Side-chain changes in a minibinder for a Novosphingobium DUF4402 protein

The target is a DUF4402 domain-containing protein from Novosphingobium.

Target sequence: MIKSFRLGAAGAAIVAALGMSSMAHAAAQDTATAQVEILGALTLTADTALDFGQIAVNGAGTATLNPTTSNVTCTANLICVGTPAAADFTVTGTTDATVGVTLPTTTVTLNGPNGDTISLASFTTDSSTVTLTGGSGGFSVGGQLTIANGISAGNYSGTFNVSVEYN

Starting binder sequence: QKIRATASAAVSPYIYAQDEDTFEIIKALKEKGSEELYNKLLDILENNKDNFEKLVEEIFELGEELEKTGKWKFKKKKKKKQ

Here is the predicted structure of the unmutated complex.
């Protein structure tokens, strides 16, 4: 009767051991919910322009900017001079979180004198995933200009968008 | 609902499209010029963005300085078509 019920001692001891497992499962359920959804606001700042420097043109060609070195590699009909620079970006968010970087996959048109244009595409980055050590991190972006023969001299300008997202 | 941030960056290359003679001078200054002559080229390009005629004139003057070093000489091909 009391022995077959095991109500007190045996049930309590087994329940205490299973209760530790059940408490761990219930606590993990509540704890997991609280732990998963704490992410800081994510910000992205373009700190510098993508600067190809000055390019002398004697025919059609391409200029490719390396996002790590900022060096511009130019085909034979282009002479690339000046002080080129990759576009630098700063990300802020939750400390030690990782974010993914998304670059444009479509061509950007740069407008210049006489209705002339330059195509910007083939965007690259030195880091496609950024870890927010201390709540921030950075990455740099390069790309490639395609320049037609007979292009007008002057400034060519445009903008491009970059996005980041928690992984 | 993903948390995402987007930013725009400017791109502003400066294109210096020139005749063959000016192109060859710029090429020679980059490849064969001293650091001093190359830096003068960069100053000329920056300071004359709004004055193309002056820009061309100063590039030719700098080409003459490079020629005096003996490392490069003006080509006369366009003047030899007699």
């Amino acid at each position: 009767m009391i022995k077959s019920f095991r109500l007190g001692a045996a049930g309590a001891a087994i329940v205490a051991a299973l209760g530790m497992s059940s408490m761990a499962h219930a606590a993990a359920q509540d704890t997991a919910t609280a732990q998963v959804e704490i992410l800081g606001a994510l910000t992205l700042t373009a700190d510098t322009a993508l600067d190809f420097g000055q390019i002398a043109v004697n025919g059609a060609g391409t200029a490719t900017l390396n996002p790590t070195t900022s060096n511009v590699t130019c085909t034979a009909n282009l002479i690339c001079v000046g002080t080129p620079a990759a576009a630098d970006f700063t990300v802020t968010g939750t400390t030690d979180a990782t974010v993914g970087v998304t670059l444009p996959t479509t061509t950007v048109t740069l407008n210049g004198p006489n209705g002339d244009t330059i195509s910007l595409a083939s965007f690259t980055t030195d880091s496609s995933t950024v870890t927010l050590t201390g709540g921030s991190g950075g990455f740099s972006v390069g790309g490639q200009l395609t320049i037609a023969n007979g292009i007008s001299a002057g400034n060519y300008s445009g903008t491009f968008n970059v996005s980041v997202e928690y992984n | 609902q993903k948390i995402r941030a987007t930013a725009s960056a400017a791109v502003s290359p400066y294109i210096y499209a020139q005749d063959e003679d000016t192109f060859e001078i710029i090429k020679a200054l980059k490849e064969k010029g001293s650091e001093e002559l190359y830096n003068k080229l960069l100053d000329i390009l920056e300071n004359n963005k709004d004055n193309f005629e002056k820009l061309v004139e100063e590039i030719f003057e700098l080409g003459e300085e490079l020629e005096k070093t003996g490392k490069w000489k003006f080509k006369k091909k366009k003047k030899k078509k007699q």

All structures here are computed, and every statement about binding rests on the predicted quality of the interface, with no experiment to support it.

The first variant is p.Val11His. Val11, in the binder's strand, packs against target Leu50, Phe52, Leu110, Leu120 and Phe160 and forms a backbone hydrogen bond with Gly158. Predicted affinity decreases. Histidine keeps that bond and the three leucine contacts but loses both phenylalanines, probably because a larger, polar ring suits this hydrophobic pocket poorly. The starting binder remains the working design, which is replaced only when a variant improves on it.

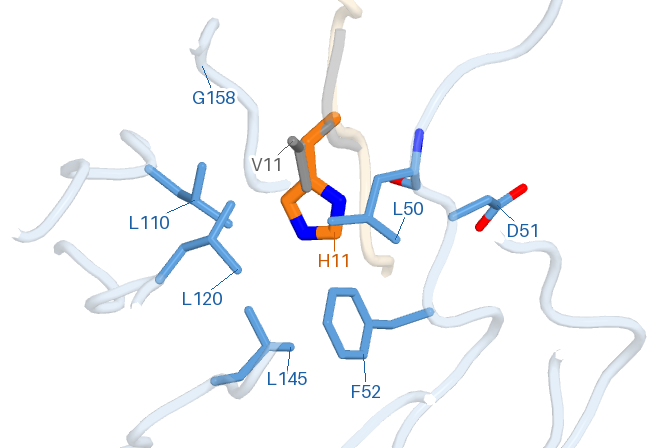
Close-up of p.Val11His with target Leu50, Phe52, Leu110 and Leu120, showing the old side chain in gray, the new one in orange and target residues in blue. Dashes in these pictures mark polar contacts in a single prediction; the discussion ignores those that don't recur across predictions.

In the binder's first helix, Ile26 rests on target Ala56 and Ile79. The change p.Ile26Asp is expected to reduce affinity sharply. No reliable model of the complex emerges, so the new contacts are unknown, but a carboxylate would plausibly be costly to bury against two nonpolar side chains.

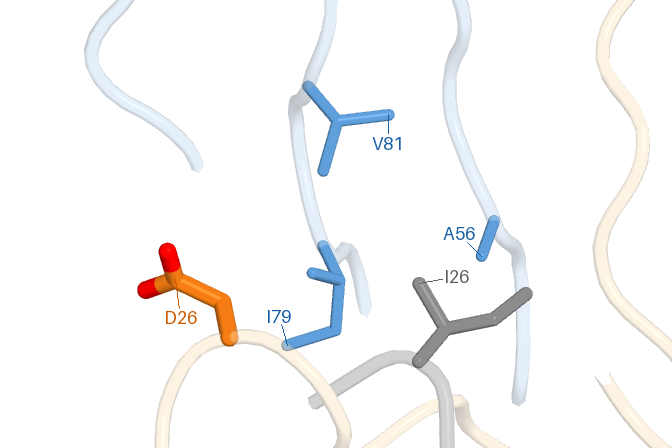
The p.Ile26Asp variant laid onto the earlier design's pose, with target Ala56, Ile79 and Val81.

The variant p.Val11Tyr returns to the binder valine held among the target's leucines and phenylalanines. Here predicted affinity decreases. Tyrosine reaches target Val108 and Thr159 and hydrogen-bonds to the backbone of Thr109, but it loses Phe52, as histidine does. Both results suggest that a compact aliphatic group fits better than a ring, even one that makes additional contacts.

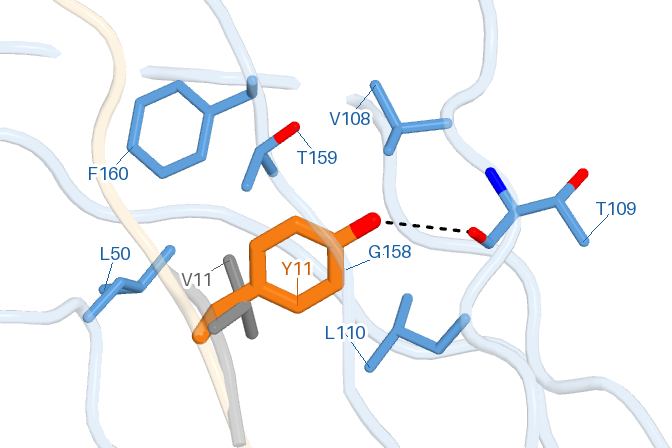
Close-up of p.Val11Tyr with target Leu50, Val108, Thr109 and Phe160.

Tyr38, in the binder's second helix, lies against target Val81 and hydrogen-bonds to the backbone of Gly82. Replacing it, in p.Tyr38Pro, is expected to reduce affinity. Proline makes no lasting contact with the target. The loss of the ring and its hydroxyl is a likely cause, though proline may also distort the helix.

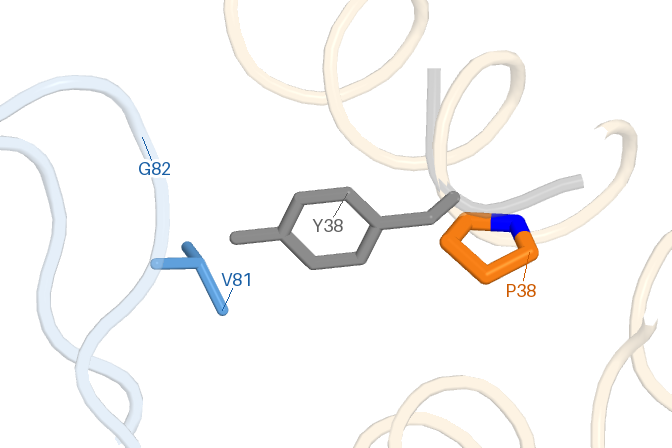
Close-up of p.Tyr38Pro with target Val81 and Gly82.

The change p.Ile15Glu alters a binder strand residue that packs against target Ile55, Ile118 and Tyr156 and forms a backbone hydrogen bond with Gly154. Predicted affinity decreases steeply. The binder shifts on the target, and glutamate touches only Gly150. The hydrophobic site apparently cannot accommodate so polar a group.

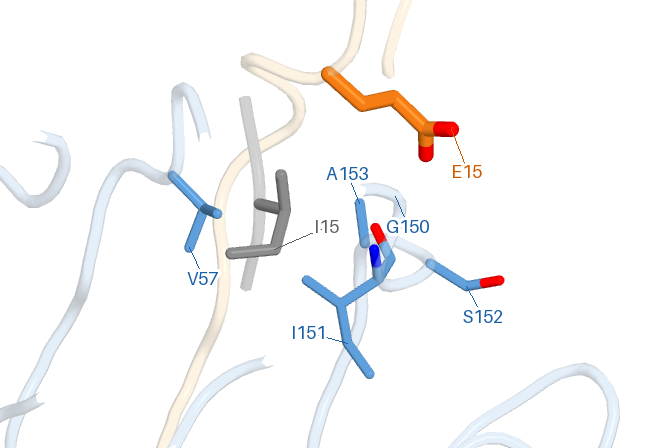
Close-up of p.Ile15Glu with target Gly150 through Ala153, with the old binder laid onto the new pose.

Phe23, in the binder's first helix, covers target Ala56, Val57, Asn58, Asn77, Leu78 and Ile79. With p.Phe23Pro, a large decrease in affinity is predicted. Proline retains only Val57 and Asn58, while binder Tyr38 and Leu42 both lose contact with target Val81. Removing the broad aromatic surface therefore seems to unsettle the second helix as well.

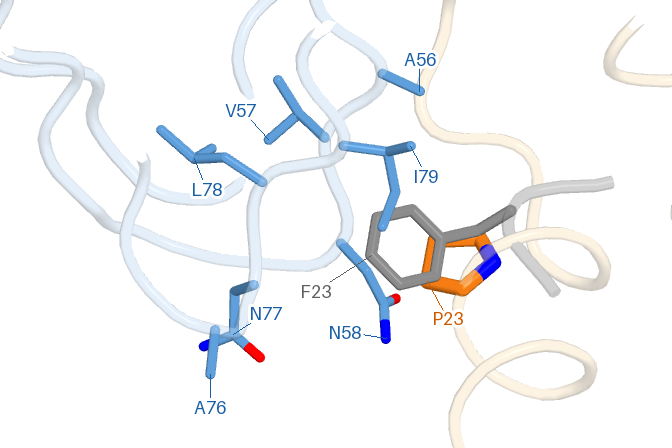
Close-up of p.Phe23Pro with target Ala56 through Asn58 and Ala76 through Ile79.

Another variant, p.Phe23Asp, replaces the same ring across the same patch. It is expected to reduce affinity, though less severely than proline. Aspartate touches only target Ile79, and binder Ile26 loses target Ala56. Both replacements give up most of the packing, and proline's further cost may come from strain in the helix backbone.

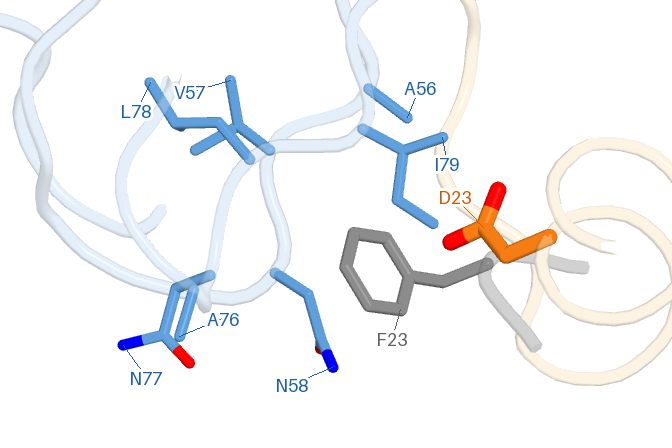
Close-up of p.Phe23Asp with target Ala56, Val57, Leu78 and Ile79.

In p.Ile15Thr, threonine replaces the binder isoleucine seated against target Ile55, Ile118 and Tyr156. Predicted affinity decreases greatly, and the binder cannot be placed with confidence. Threonine is uncharged and shares isoleucine's branching, but it is smaller and carries a hydroxyl. Taken with the glutamate result, this points to a need for hydrophobic bulk.

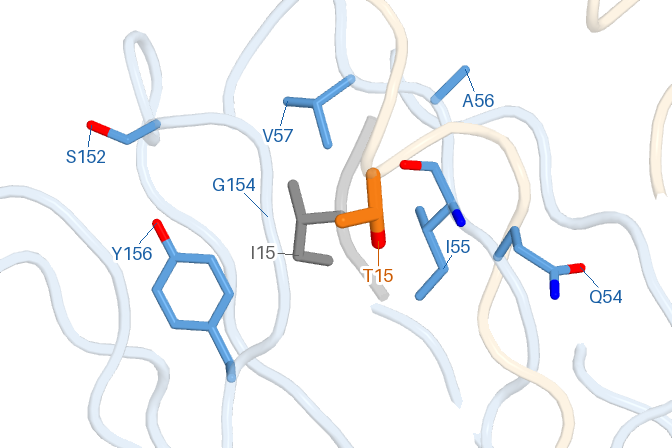
The p.Ile15Thr variant laid onto the earlier design's pose, with target Ile55, Val57, Gly154 and Tyr156.

Pro13, in the binder's strand, packs against target Leu110, Leu145 and Tyr156 and has a backbone hydrogen bond to Tyr156. With p.Pro13Val, predicted affinity increases. Valine keeps that bond and packs against Phe52, Ile55 and Leu145, while binder Gln18 gains contact with target Val57. Valine favors strand geometry and supplies the backbone NH that proline lacks, so it probably improves strand pairing while keeping the site hydrophobic. This variant becomes the working design.

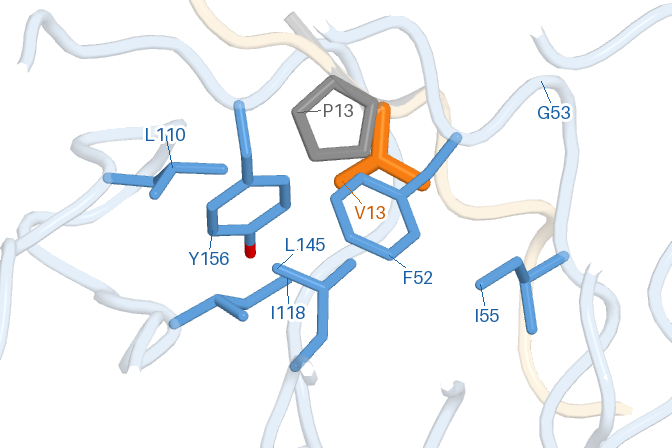
Close-up of p.Pro13Val with target Phe52, Ile55, Leu145 and Tyr156.

The change p.Tyr14Arg affects the neighboring binder residue, which touches target Gln54, Gly154 and Asn155 and makes backbone hydrogen bonds with Gly53 and Ile55. Predicted affinity is essentially unchanged. Arginine preserves both bonds and trades the ring's packing for a hydrogen bond to Asn155. The backbone seems to matter most here, and the working design keeps tyrosine.

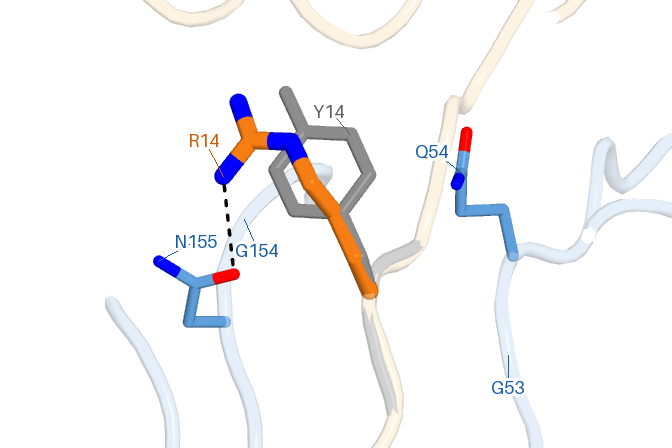
Close-up of p.Tyr14Arg with target Gly53, Gln54, Gly154 and Asn155.

Lys27, in the binder's first helix, leans on target Ile79. The conservative change p.Lys27Arg is expected to leave affinity about the same. Arginine maintains that contact and adds a hydrogen bond to the backbone of target Ala76, which may gain little over bonding to water. The change is not carried forward.

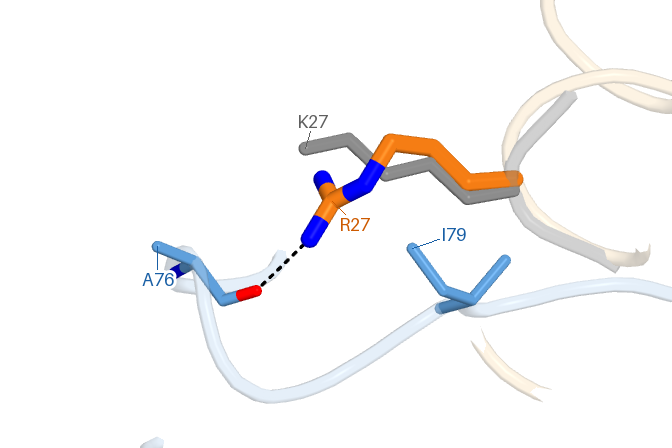
Close-up of p.Lys27Arg with target Ala76 and Ile79.

The variant p.Ala7Val enlarges a binder strand residue that packs against target Leu44 and Phe89 and pairs with the backbone of Val162. A large decrease in predicted affinity follows, with no dependable binding arrangement. Although valine suits a strand, its two extra methyl groups probably find no room at this site.

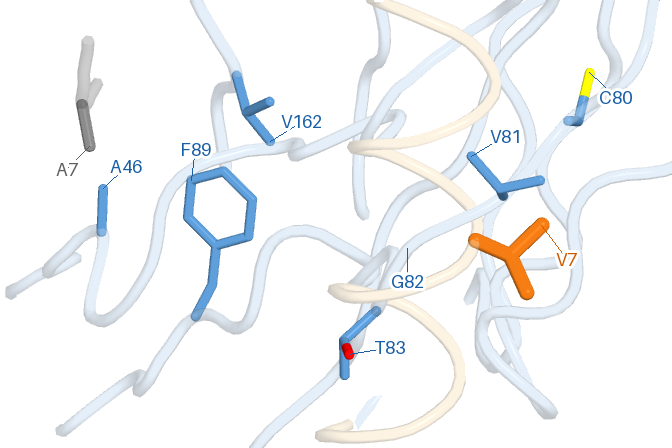
The p.Ala7Val variant laid onto the earlier design's pose, with target Ala46, Phe89 and Val162.

Near the start of the binder's strand, Arg4 forms a salt bridge with target Glu165. With p.Arg4Met, predicted affinity holds steady. Methionine packs against Glu165 instead, which suggests that the charge pair adds little or that packing makes up for it. Arginine stays in the working design.

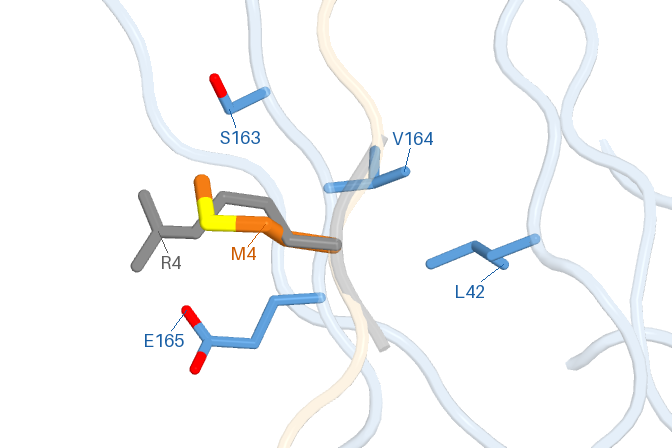
Close-up of p.Arg4Met with target Ser163, Val164 and Glu165.

The change p.Leu42Ala shortens a residue in the binder's second helix that lies on target Val81 and Gly82. It is expected to reduce affinity substantially. Alanine loses both contacts, and a backbone hydrogen bond to target Gln54 appears instead. Leucine's nonpolar reach probably helps seat this helix on the target.

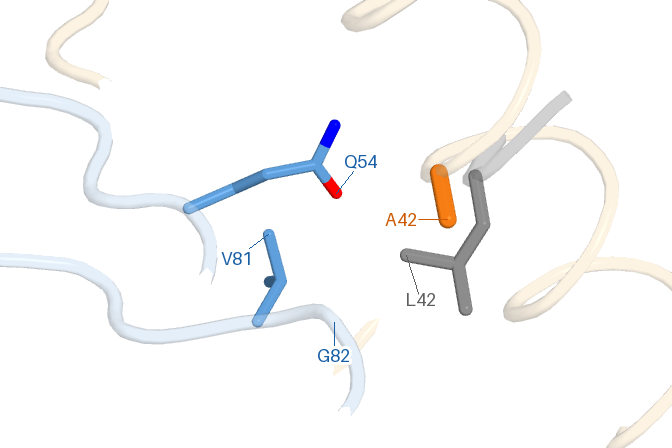
Close-up of p.Leu42Ala with target Gln54, Val81 and Gly82.

Further along that helix, binder Glu46 only grazes target Gln54. On reversing its charge with p.Glu46Lys, predicted affinity decreases. Lysine has no persistent target contact. Elsewhere, binder Gln18 loses its packing on target Val57, and binder Tyr16 gains a backbone hydrogen bond to that valine. These small shifts offer no clear explanation.

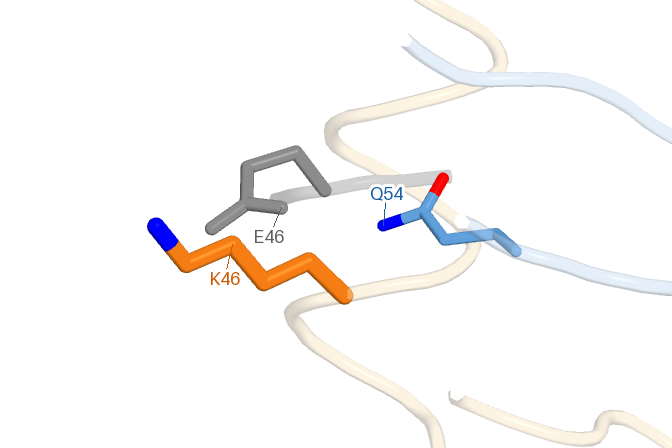
Close-up of p.Glu46Lys with target Gln54.

The variant p.Lys49Met changes a binder loop residue that just brushes target Asn155. The change is expected to reduce affinity. Methionine makes the same marginal contact, so the interface does not account for the result.

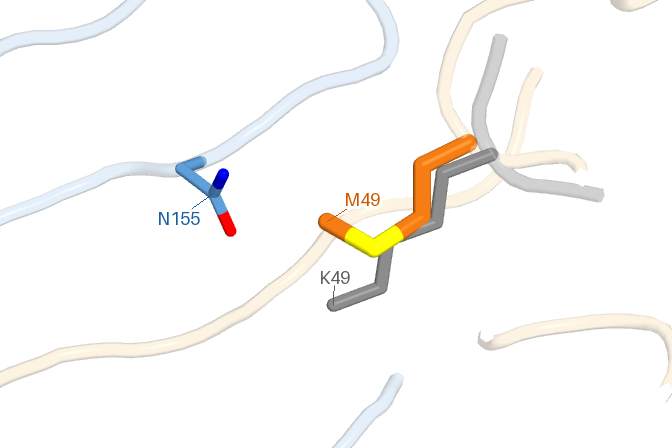
Close-up of p.Lys49Met with target Asn155.

Gln18, in the loop after the binder's strand, packs against target Val57. Predicted affinity increases with p.Gln18Met. Met18 forms a backbone hydrogen bond with Val57, as does binder Tyr16. The change may settle the end of the strand, but the side chain's role is unclear, and the Tyr16 bond also appears in the unfavorable p.Glu46Lys variant. The working design now carries p.Pro13Val/p.Gln18Met.

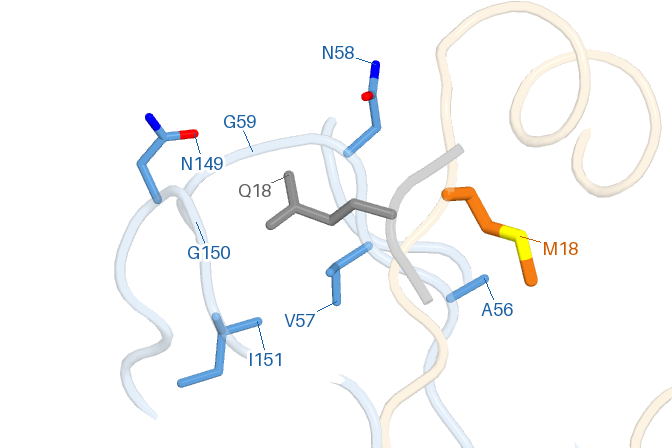
Close-up of p.Gln18Met with target Ala56, Val57, Asn58 and Ile151.

In p.Ile26Glu, glutamate replaces the binder isoleucine that rests on target Ala56 and Ile79. Predicted affinity decreases sharply. Glutamate retains only Ile79, and binder Lys27, Lys30 and Tyr38 lose contacts with target Ile79, Cys80 and Val81, respectively. As with aspartate, an acidic group seems ill suited to this nonpolar patch, despite the longer side chain.

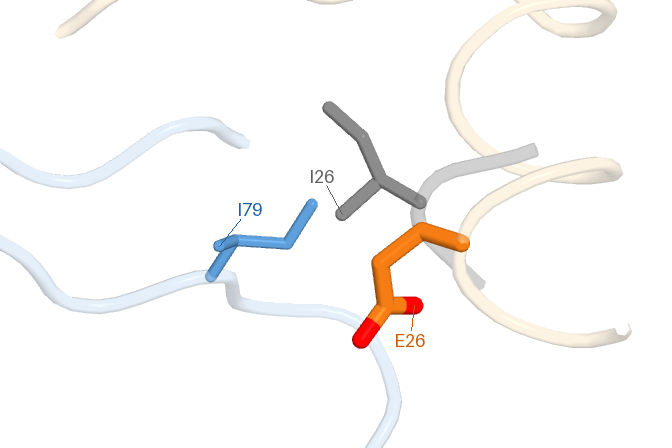
Close-up of p.Ile26Glu with target Ile79, with the old binder laid onto the new pose.

The best design overall is p.Pro13Val/p.Gln18Met. Its interface is modelled with confidence, and its predicted affinity is much higher than that of the starting binder.

Final binder sequence: QKIRATASAAVSVYIYAMDEDTFEIIKALKEKGSEELYNKLLDILENNKDNFEKLVEEIFELGEELEKTGKWKFKKKKKKKQ

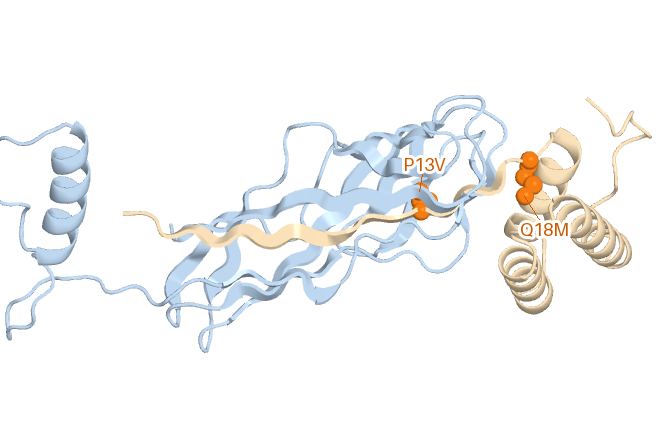
The whole final complex, with the target in pale blue, the binder in pale orange and the side chains that differ from the start as orange spheres.

For this target, the predictions favor a binder strand that pairs with target backbone on both sides, along Leu50 to Val57 and Gly154 to Tyr166. Its alternating buried side chains should be nonpolar and matched in size to their sites: alanine at binder position 7, valine at 11 and 13, and isoleucine at 15. Binder positions 4, 14 and 27 each tolerate the one replacement tried, and methionine is favored over glutamine at 18.

The binder's helices supply a second contact surface. Phe23 and Ile26 provide aromatic and aliphatic cover around target Ala56 and Ile79, while Tyr38 and Leu42 pack on target Val81. The predictions argue against acidic or polar groups at the hydrophobic sites, extra bulk at binder positions 7 and 11, a short side chain at 42, and proline at 13, 23 or 38. They also favor keeping binder Glu46 and Lys49, although neither makes much direct contact with the target.